Interviewer: What chemical problem does this site pose?

Designer: The target, an archaeal Fur family peroxide stress response regulator, presents helices and loops where hydrophobic side chains lie among charged and polar ones. A binder must cover the greasy patches without burying polar groups unpartnered. Every structure and binding change here is computed, not measured.

Interviewer: The target sequence is: MISSENLESSIINTFRNSGYRATPQRIAISKYVLSSRQHPTAQRAYLEVKKEHPTVSLATIYTTIKILKDSGLILELNMPRGQTRFDPNIEPHAHLLCLKCGSIRDWMDPIMPELIARVSDEANFTVIGSSLDLKGICERCEKRGESPAKGQSQASRAEASQ

Our starting nanobody, numbered sequentially along its chain, is: EVQLVESGGGVVQPGRSLRLSCAASGFTIKYFGMHWVRQAPGKGLEWIGNIFANGRTFYNPSLKSLVTISRDDSTNTLYLQMNSLRAEDTAIYYCARGFYEIGYYRPYFDYWGKGTLVTVSS

The predicted pose of the binder on its target:
């Protein structure tokens, strides 16, 4: 059986190794950000953490996120519009970005690190970072645009388009 | 072709240290998440830890003080250092390539080695 990791213990060690106190607020912020699949903004993290930590400030949110980012535990996502989002998935992967609803979904595939390695070797170039955004329309938004009276067939073809 | 070959297993006395190696071929190790997993006789698989492409390591909390994972990018080799070995550390040790999402506690693996046996006994 693949055993689980104690996330809180890892968070505490990260703060202490970086020279910071692992306060209850910092732990709560880190647990939320590191376990989220929603690519949260700082504002979203603030609202969620405030539910159990009413005295948390937005400044504490930002400074905690910076510690996590500088420690290599999260990445920033460059969004064409809106607030910066954060990604606890530090493995090379793709993002499926829906242009209609703004949803972001991770796509994990070993082809990403394989491509990076191939490019590094062939171009004699040291790759330090990567990102891949695949922009399109999600299944939910495709179905919303489909008329129930007319045509299930158009929805299935539109799912393959970009 | 992707291959992972573990070595350094054998019989060791309790209290001693042992370093296992995993030679990777067919891919460049530094761009991939790499893992160590073990299986004691009659038990299920136990995840030991990983090293991310960015060099960060994560460990099974129950083993954290006893193990260290590192890699040498120039020789394309992953290492597992084990200290203060006990009889309960007797297992087949596997090297694996894959992913680990920190908040979800579940690594994914696409390639495994054949394993190397470590026996801790008098």
């Amino acid at each position: 059986m693949i055993s689980s990791e104690n996330l809180e213990s890892s968070i505490i060690n990260t703060f202490r190794n970086s020279g910071y106190r692992a306060t209850p607020q910092r732990i709560a912020i880190s647990k939320y950000v590191l376990s989220s699949r929603q690519h949260p903004t700082a504002q979203r993290a603030y609202l969620e953490v405030k539910k159990e930590h009413p005295t948390v400030s937005l400044a504490t949110i930002y400074t905690t996120i910076k510690i996590l980012k500088d420690s290599g535990l999260i990445l920033e996502l460059n969004m064409p519009r809106g607030q910066t989002r954060f990604d606890p998935n530090i493995e090379p992967h793709a993002h499926l970005l829906c242009l209609k609803c703004g949803s972001i979904r991770d796509w994990m595939d070993p082809i990403m690190p394989e491509l990076i390695a191939r490019v590094s070797d062939e171009a004699n170039f040291t790759v330090i970072g990567s990102s891949l955004d695949l922009k399109g329309i999600c299944e939910r938004c495709e179905k919303r645009g489909e008329s129930p009276a007319k045509g299930q067939s158009q929805a299935s073809r539109a799912e393959a388009s970009q | 072709e992707v291959q992972l070959v573990e070595s350094g297993g054998g019989v060791v006395q309790p209290g001693r240290s042992l370093r296992l190696s995993c030679a990777a071929s067919g891919f460049t190790i530094k761009y991939f998440g790499m893992h160590w997993v073990r299986q004691a006789p009659g038990k299920g698989l136990e995840w030991i830890g990983n090293i991310f492409a960015n060099g960060r390591t994560f460990y099974n909390p129950s083993l954290k003080s006893l193990v260290t994972i590192s890699r040498d990018d120039s020789t394309n080799t992953l290492y597992l250092q084990m200290n203060s070995l006990r009889a309960e550390d007797t297992a087949i040790y596997y090297c694996a390539r894959g992913f680990y999402e920190i908040g979800y506690y579940r690594p994914y693996f696409d390639y495994w080695g054949k394993g190397t046996l470590v026996t801790v006994s008098s």

How well does it bind after Y59F+F99G?

Designer: Probably less well. Binder Phe99 in CDR3 lies against target Glu91, Met108, Asp109 and Pro110, while Tyr59 in CDR2 has no stable contact. Losing the Phe99 ring is a plausible cause, but the substitutions come together and the variant has no reliable pose.

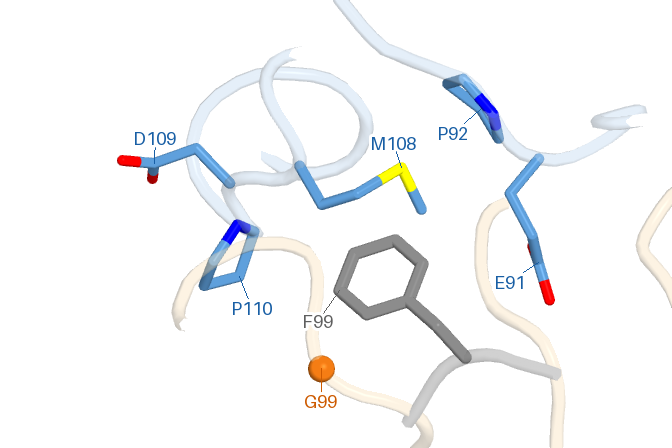
F99G overlaid on the earlier pose, with the old side chain gray, the new residue orange, and target Glu91, Met108 and Pro110 blue. These views use one predicted model apiece and draw its polar contacts as dashes; the text counts only contacts that most of the models share.

Interviewer: What happens to affinity with E101L?

Designer: Predicted affinity falls. Leucine removes a CDR3 negative charge near target Asp106, which might seem helpful. The variant cannot be placed confidently, so the loss is unexplained.

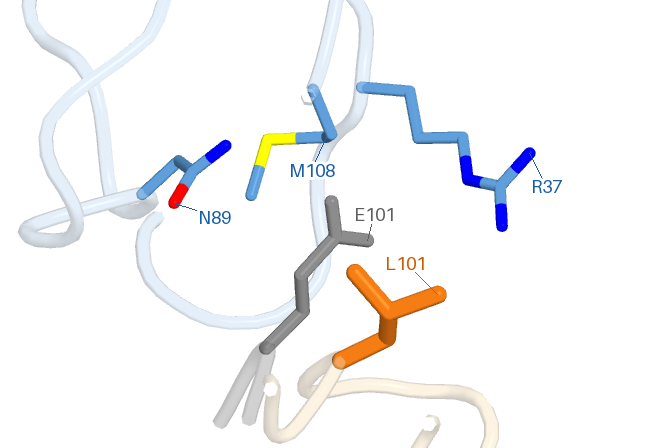
E101L overlaid on the earlier pose, near target Arg37, Asn89 and Met108.

Interviewer: Is Y31V likely to help or harm?

Designer: Likely harm. Binder Tyr31 in CDR1 covers helical target residues Ile116, Ala117 and Ser120, hydrogen-bonding to the serine. Valine's placement is uncertain, but it lacks both the reach and the hydroxyl.

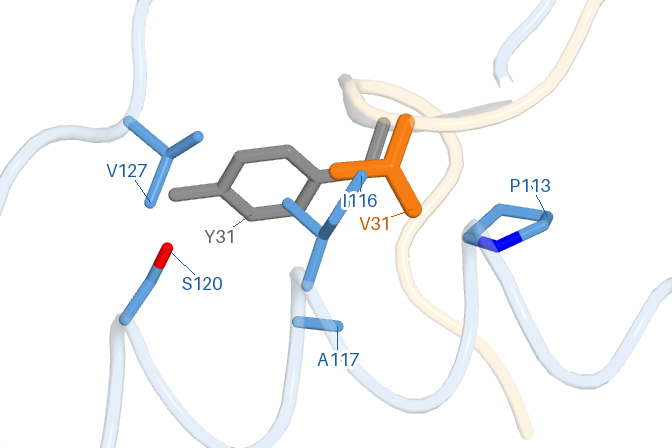
Y31V beside target Ile116, Ala117 and Ser120.

Interviewer: Would F58Y+Y105R hold the target more or less firmly?

Designer: Less firmly, by prediction. Phe58 in CDR2 meets target Ser10 and Leu73, and Tyr105 in CDR3 meets target Ser4 and Leu7. Both substitutions add polarity beside a leucine, but no dependable pose emerges and their effects are inseparable.

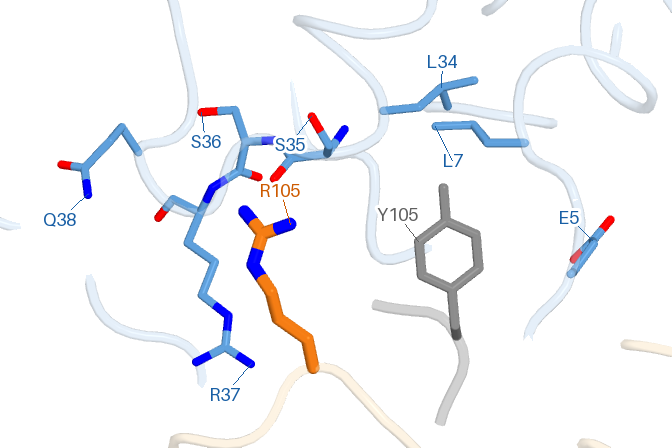
Y105R overlaid on the earlier pose, near target Glu5, Leu7 and Arg37.

Interviewer: How does F32M+R56F bind?

Designer: Probably less well. It replaces a CDR1 ring resting on target Pro113 and Glu114, and a CDR2 arginine hydrogen-bonded to target Thr14. Either loss could matter, and the new contacts are unresolved.

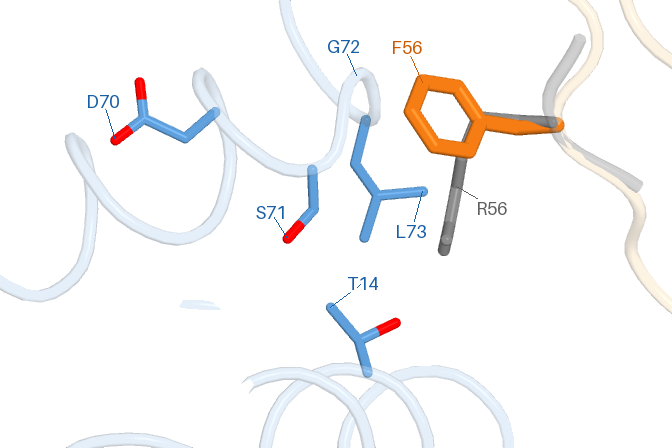
R56F near target Thr14, Gly72 and Leu73.

Interviewer: What does Y100N do to affinity?

Designer: It is expected to fall. Binder Tyr100 in CDR3 hydrogen-bonds to target Glu91 through its backbone, which asparagine could also do. Perhaps the ring supports the loop's shape, though no trustworthy pose shows that.

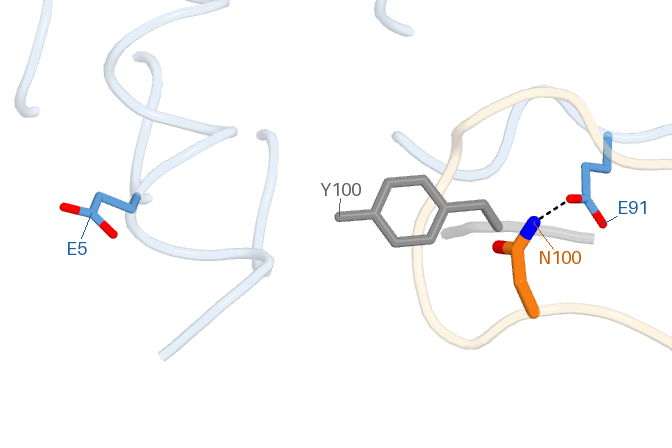
Y100N with target Glu5 and Glu91.

Interviewer: Is R56V harmful or beneficial?

Designer: Likely beneficial, and it becomes the baseline for further substitutions. This CDR2 position trades its hydrogen bond with target Thr14 for packing against Gly72, while binder Gly103 loses a backbone bond to target Leu34. A compact nonpolar side chain may fit the glycine's loop better.

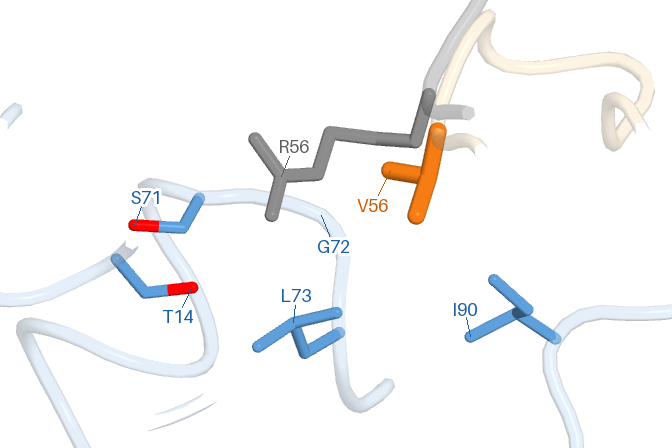
R56V near target Thr14, Gly72 and Leu73.

Interviewer: How firmly would the binder hold with F99K?

Designer: Far less firmly, in the model. Binder Phe99 spans target Glu91, Met108, Asp109, Pro110 and Pro113. Lysine yields no reliable pose despite the nearby acids, suggesting that this patch needs a broad ring more than a countercharge.

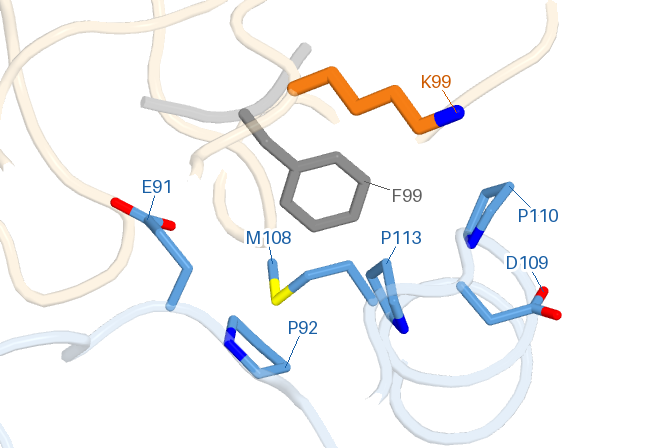
F99K among target Glu91, Met108, Asp109 and Pro110.

Interviewer: How is binding after Y105G?

Designer: Probably better, so it joins the baseline. Binder Tyr105 lies along target Ile2, Ser3, Ser4 and Leu7, whereas glycine only grazes Ile2. The contacts don't explain the gain; CDR3 may simply settle more easily.

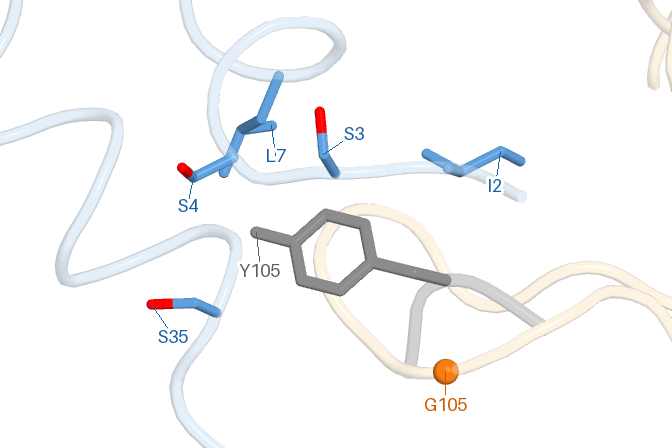
Y105G beside target Ile2, Ser4 and Leu7.

Interviewer: Where does affinity go with F58Y alone?

Designer: Predicted affinity drops sharply. Binder Phe58 sits against target Ser10 and Leu73, and tyrosine adds only a hydroxyl. There may be no room or partner for it, although the variant's pose is uncertain.

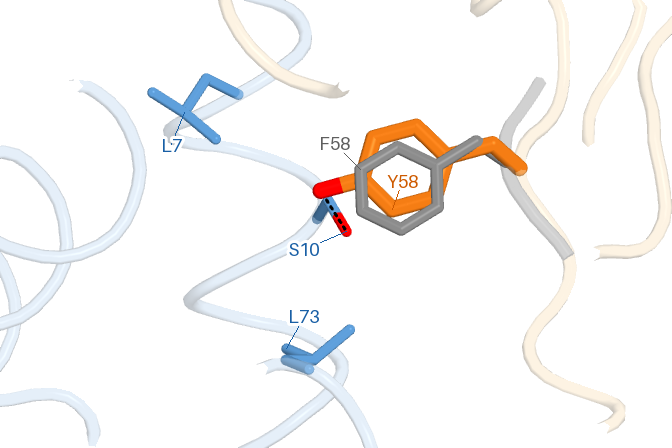
F58Y with target Leu7, Ser10 and Leu73.

Interviewer: Does Y31M+I102M help or hurt?

Designer: It likely hurts. Binder Met31 touches target Pro113, Ile116 and Ala117 but loses the Ser120 hydrogen bond. In CDR3, Met102 gives up isoleucine's packing on target Leu34 and Ile90. Contacts also shift elsewhere, so neither substitution takes sole blame.

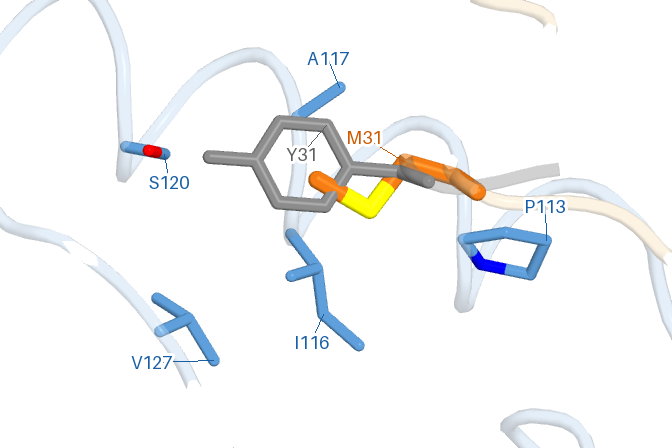
Y31M beside target Pro113, Ile116, Ala117 and Ser120.

Interviewer: Would G33Q+Y104K change the grip?

Designer: It would probably loosen. Position 33 in CDR1 only brushes target Glu91 either way. Lys104 in CDR3 contacts target Ser35 through Arg37, swapping tyrosine's hydrogen bond to Arg37 for one to the Ser36 backbone. Binder Phe99 and Tyr100 both lose target Glu91, which may outweigh the new contacts.

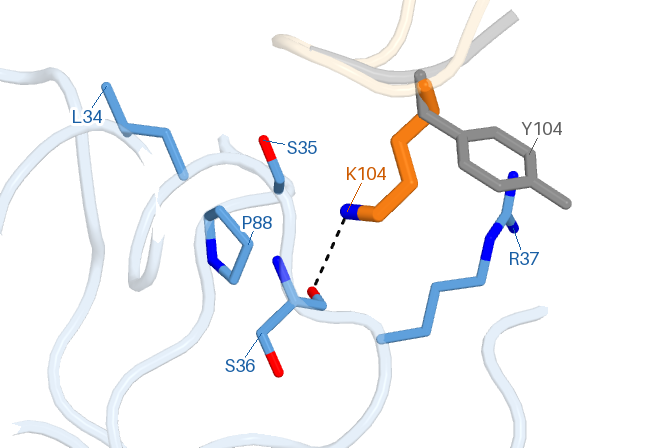
Y104K near target Ser35, Ser36 and Arg37.

Interviewer: How well does F32M+V56N bind?

Designer: Probably far less well. Binder Asn56 hydrogen-bonds to the backbone of target Ser71 and Gly72, while binder Met32 keeps target Pro113 but loses Glu114. The salt bridge from binder Arg97 to Glu114 disappears, as does binder Tyr31's bond to Ser120, suggesting a disturbed hold on that target helix.

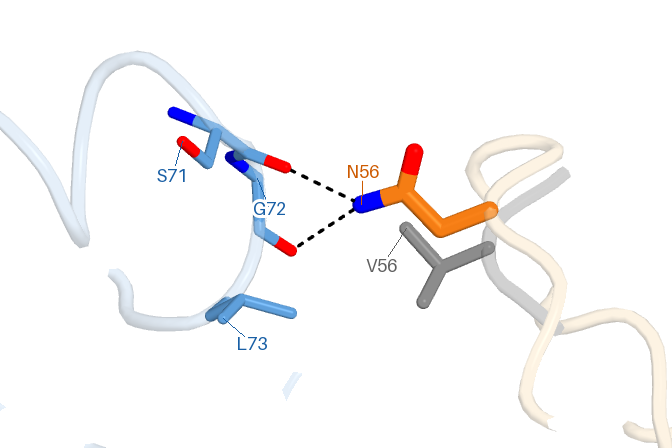
V56N beside target Ser71, Gly72 and Leu73.

Interviewer: What happens to affinity with E101L+G103A?

Designer: Computed affinity rises, and both enter the baseline. Binder Leu101 keeps target Met108, giving up Asn89 and a salt bridge to Arg37 but removing the like charge near Asp106. Binder Ala103 rests on target Ser35, which glycine hardly reached. E101L alone fared worse earlier, so alanine or the intervening substitutions may make the difference.

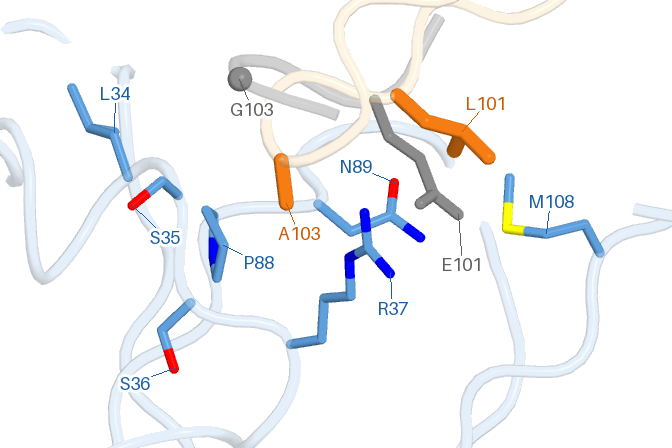
E101L+G103A with target Ser35, Arg37, Asn89 and Met108.

Interviewer: Is A103S+Y104G beneficial or harmful?

Designer: Likely harmful. Binder Ser103 keeps target Ser35 and adds a backbone hydrogen bond to Leu34, while binder Gly104 bonds through its backbone to target Arg37. These apparently fail to replace the tyrosine's packing against that arginine, though serine could contribute to the loss.

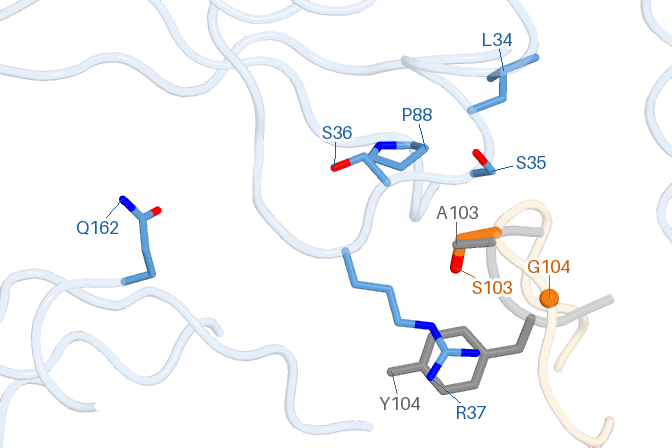
A103S+Y104G near target Leu34, Ser35 and Arg37.

Interviewer: How firmly would F58L+R97N hold?

Designer: Much less firmly, by prediction. Binder Leu58 scarcely reaches target Ser10 and Leu73, and Asn97 in CDR3 loses arginine's salt bridge to target Glu114. Both losses plausibly count.

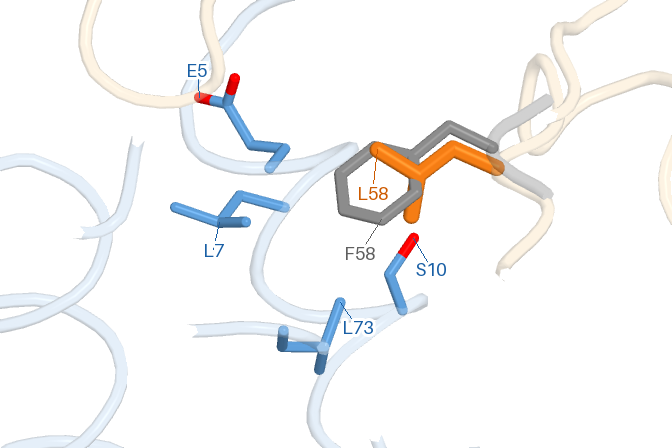
F58L with target Leu7, Ser10 and Leu73.

Interviewer: And binding after F58S?

Designer: Probably far weaker. Binder Ser58 leaves target Ser10 and Leu73 and merely skims Ile2. New backbone hydrogen bonds to target Glu91 form elsewhere, but seemingly cannot make up for the missing ring.

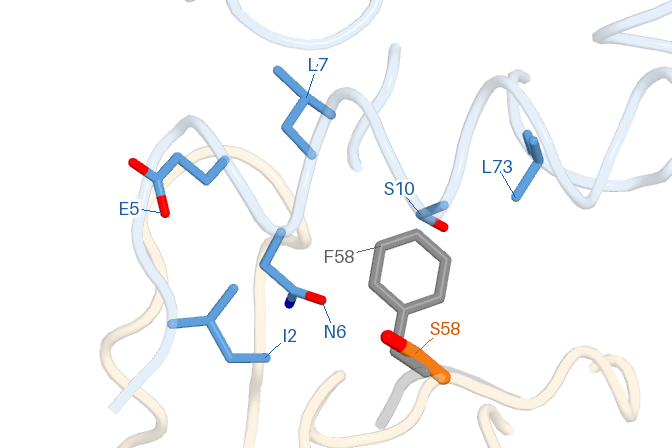
F58S near target Ile2, Ser10 and Leu73.

Interviewer: Which variant comes out best overall?

Designer: The one carrying R56V+E101L+G103A+Y105G. It is predicted to bind far better than the start, with moderate confidence in its modelled interface.

Its sequence is: EVQLVESGGGVVQPGRSLRLSCAASGFTIKYFGMHWVRQAPGKGLEWIGNIFANGVTFYNPSLKSLVTISRDDSTNTLYLQMNSLRAEDTAIYYCARGFYLIAYGRPYFDYWGKGTLVTVSS

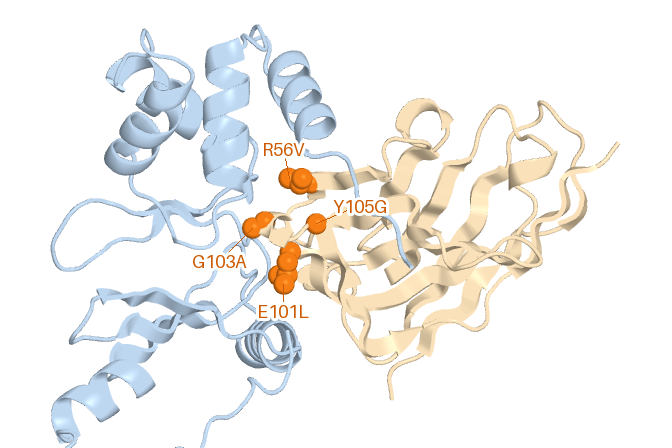
The final complex, with the target pale blue, the binder pale orange, and the side chains that differ from the start as orange spheres.

Interviewer: So what does this target want from a binder?

Designer: The predictions favor aromatic binder residues: Phe58 on target Ser10 and Leu73, Phe99 across the target's Met108 loop, and Tyr31 on its helix at Ser120. Combined substitutions suggest, less directly, keeping binder Phe32, Ile102, Tyr104 and the Arg97 salt bridge to target Glu114. Binder Tyr100 also seems worth keeping.

Around these, the predictions favor modest nonpolar residues on the binder: valine at 56, glycine at 105, and leucine at 101 together with alanine at 103. They argue against shrinking or hydroxylating Phe58, stripping or charging Phe99, and trading established packing for extra hydrogen bonds.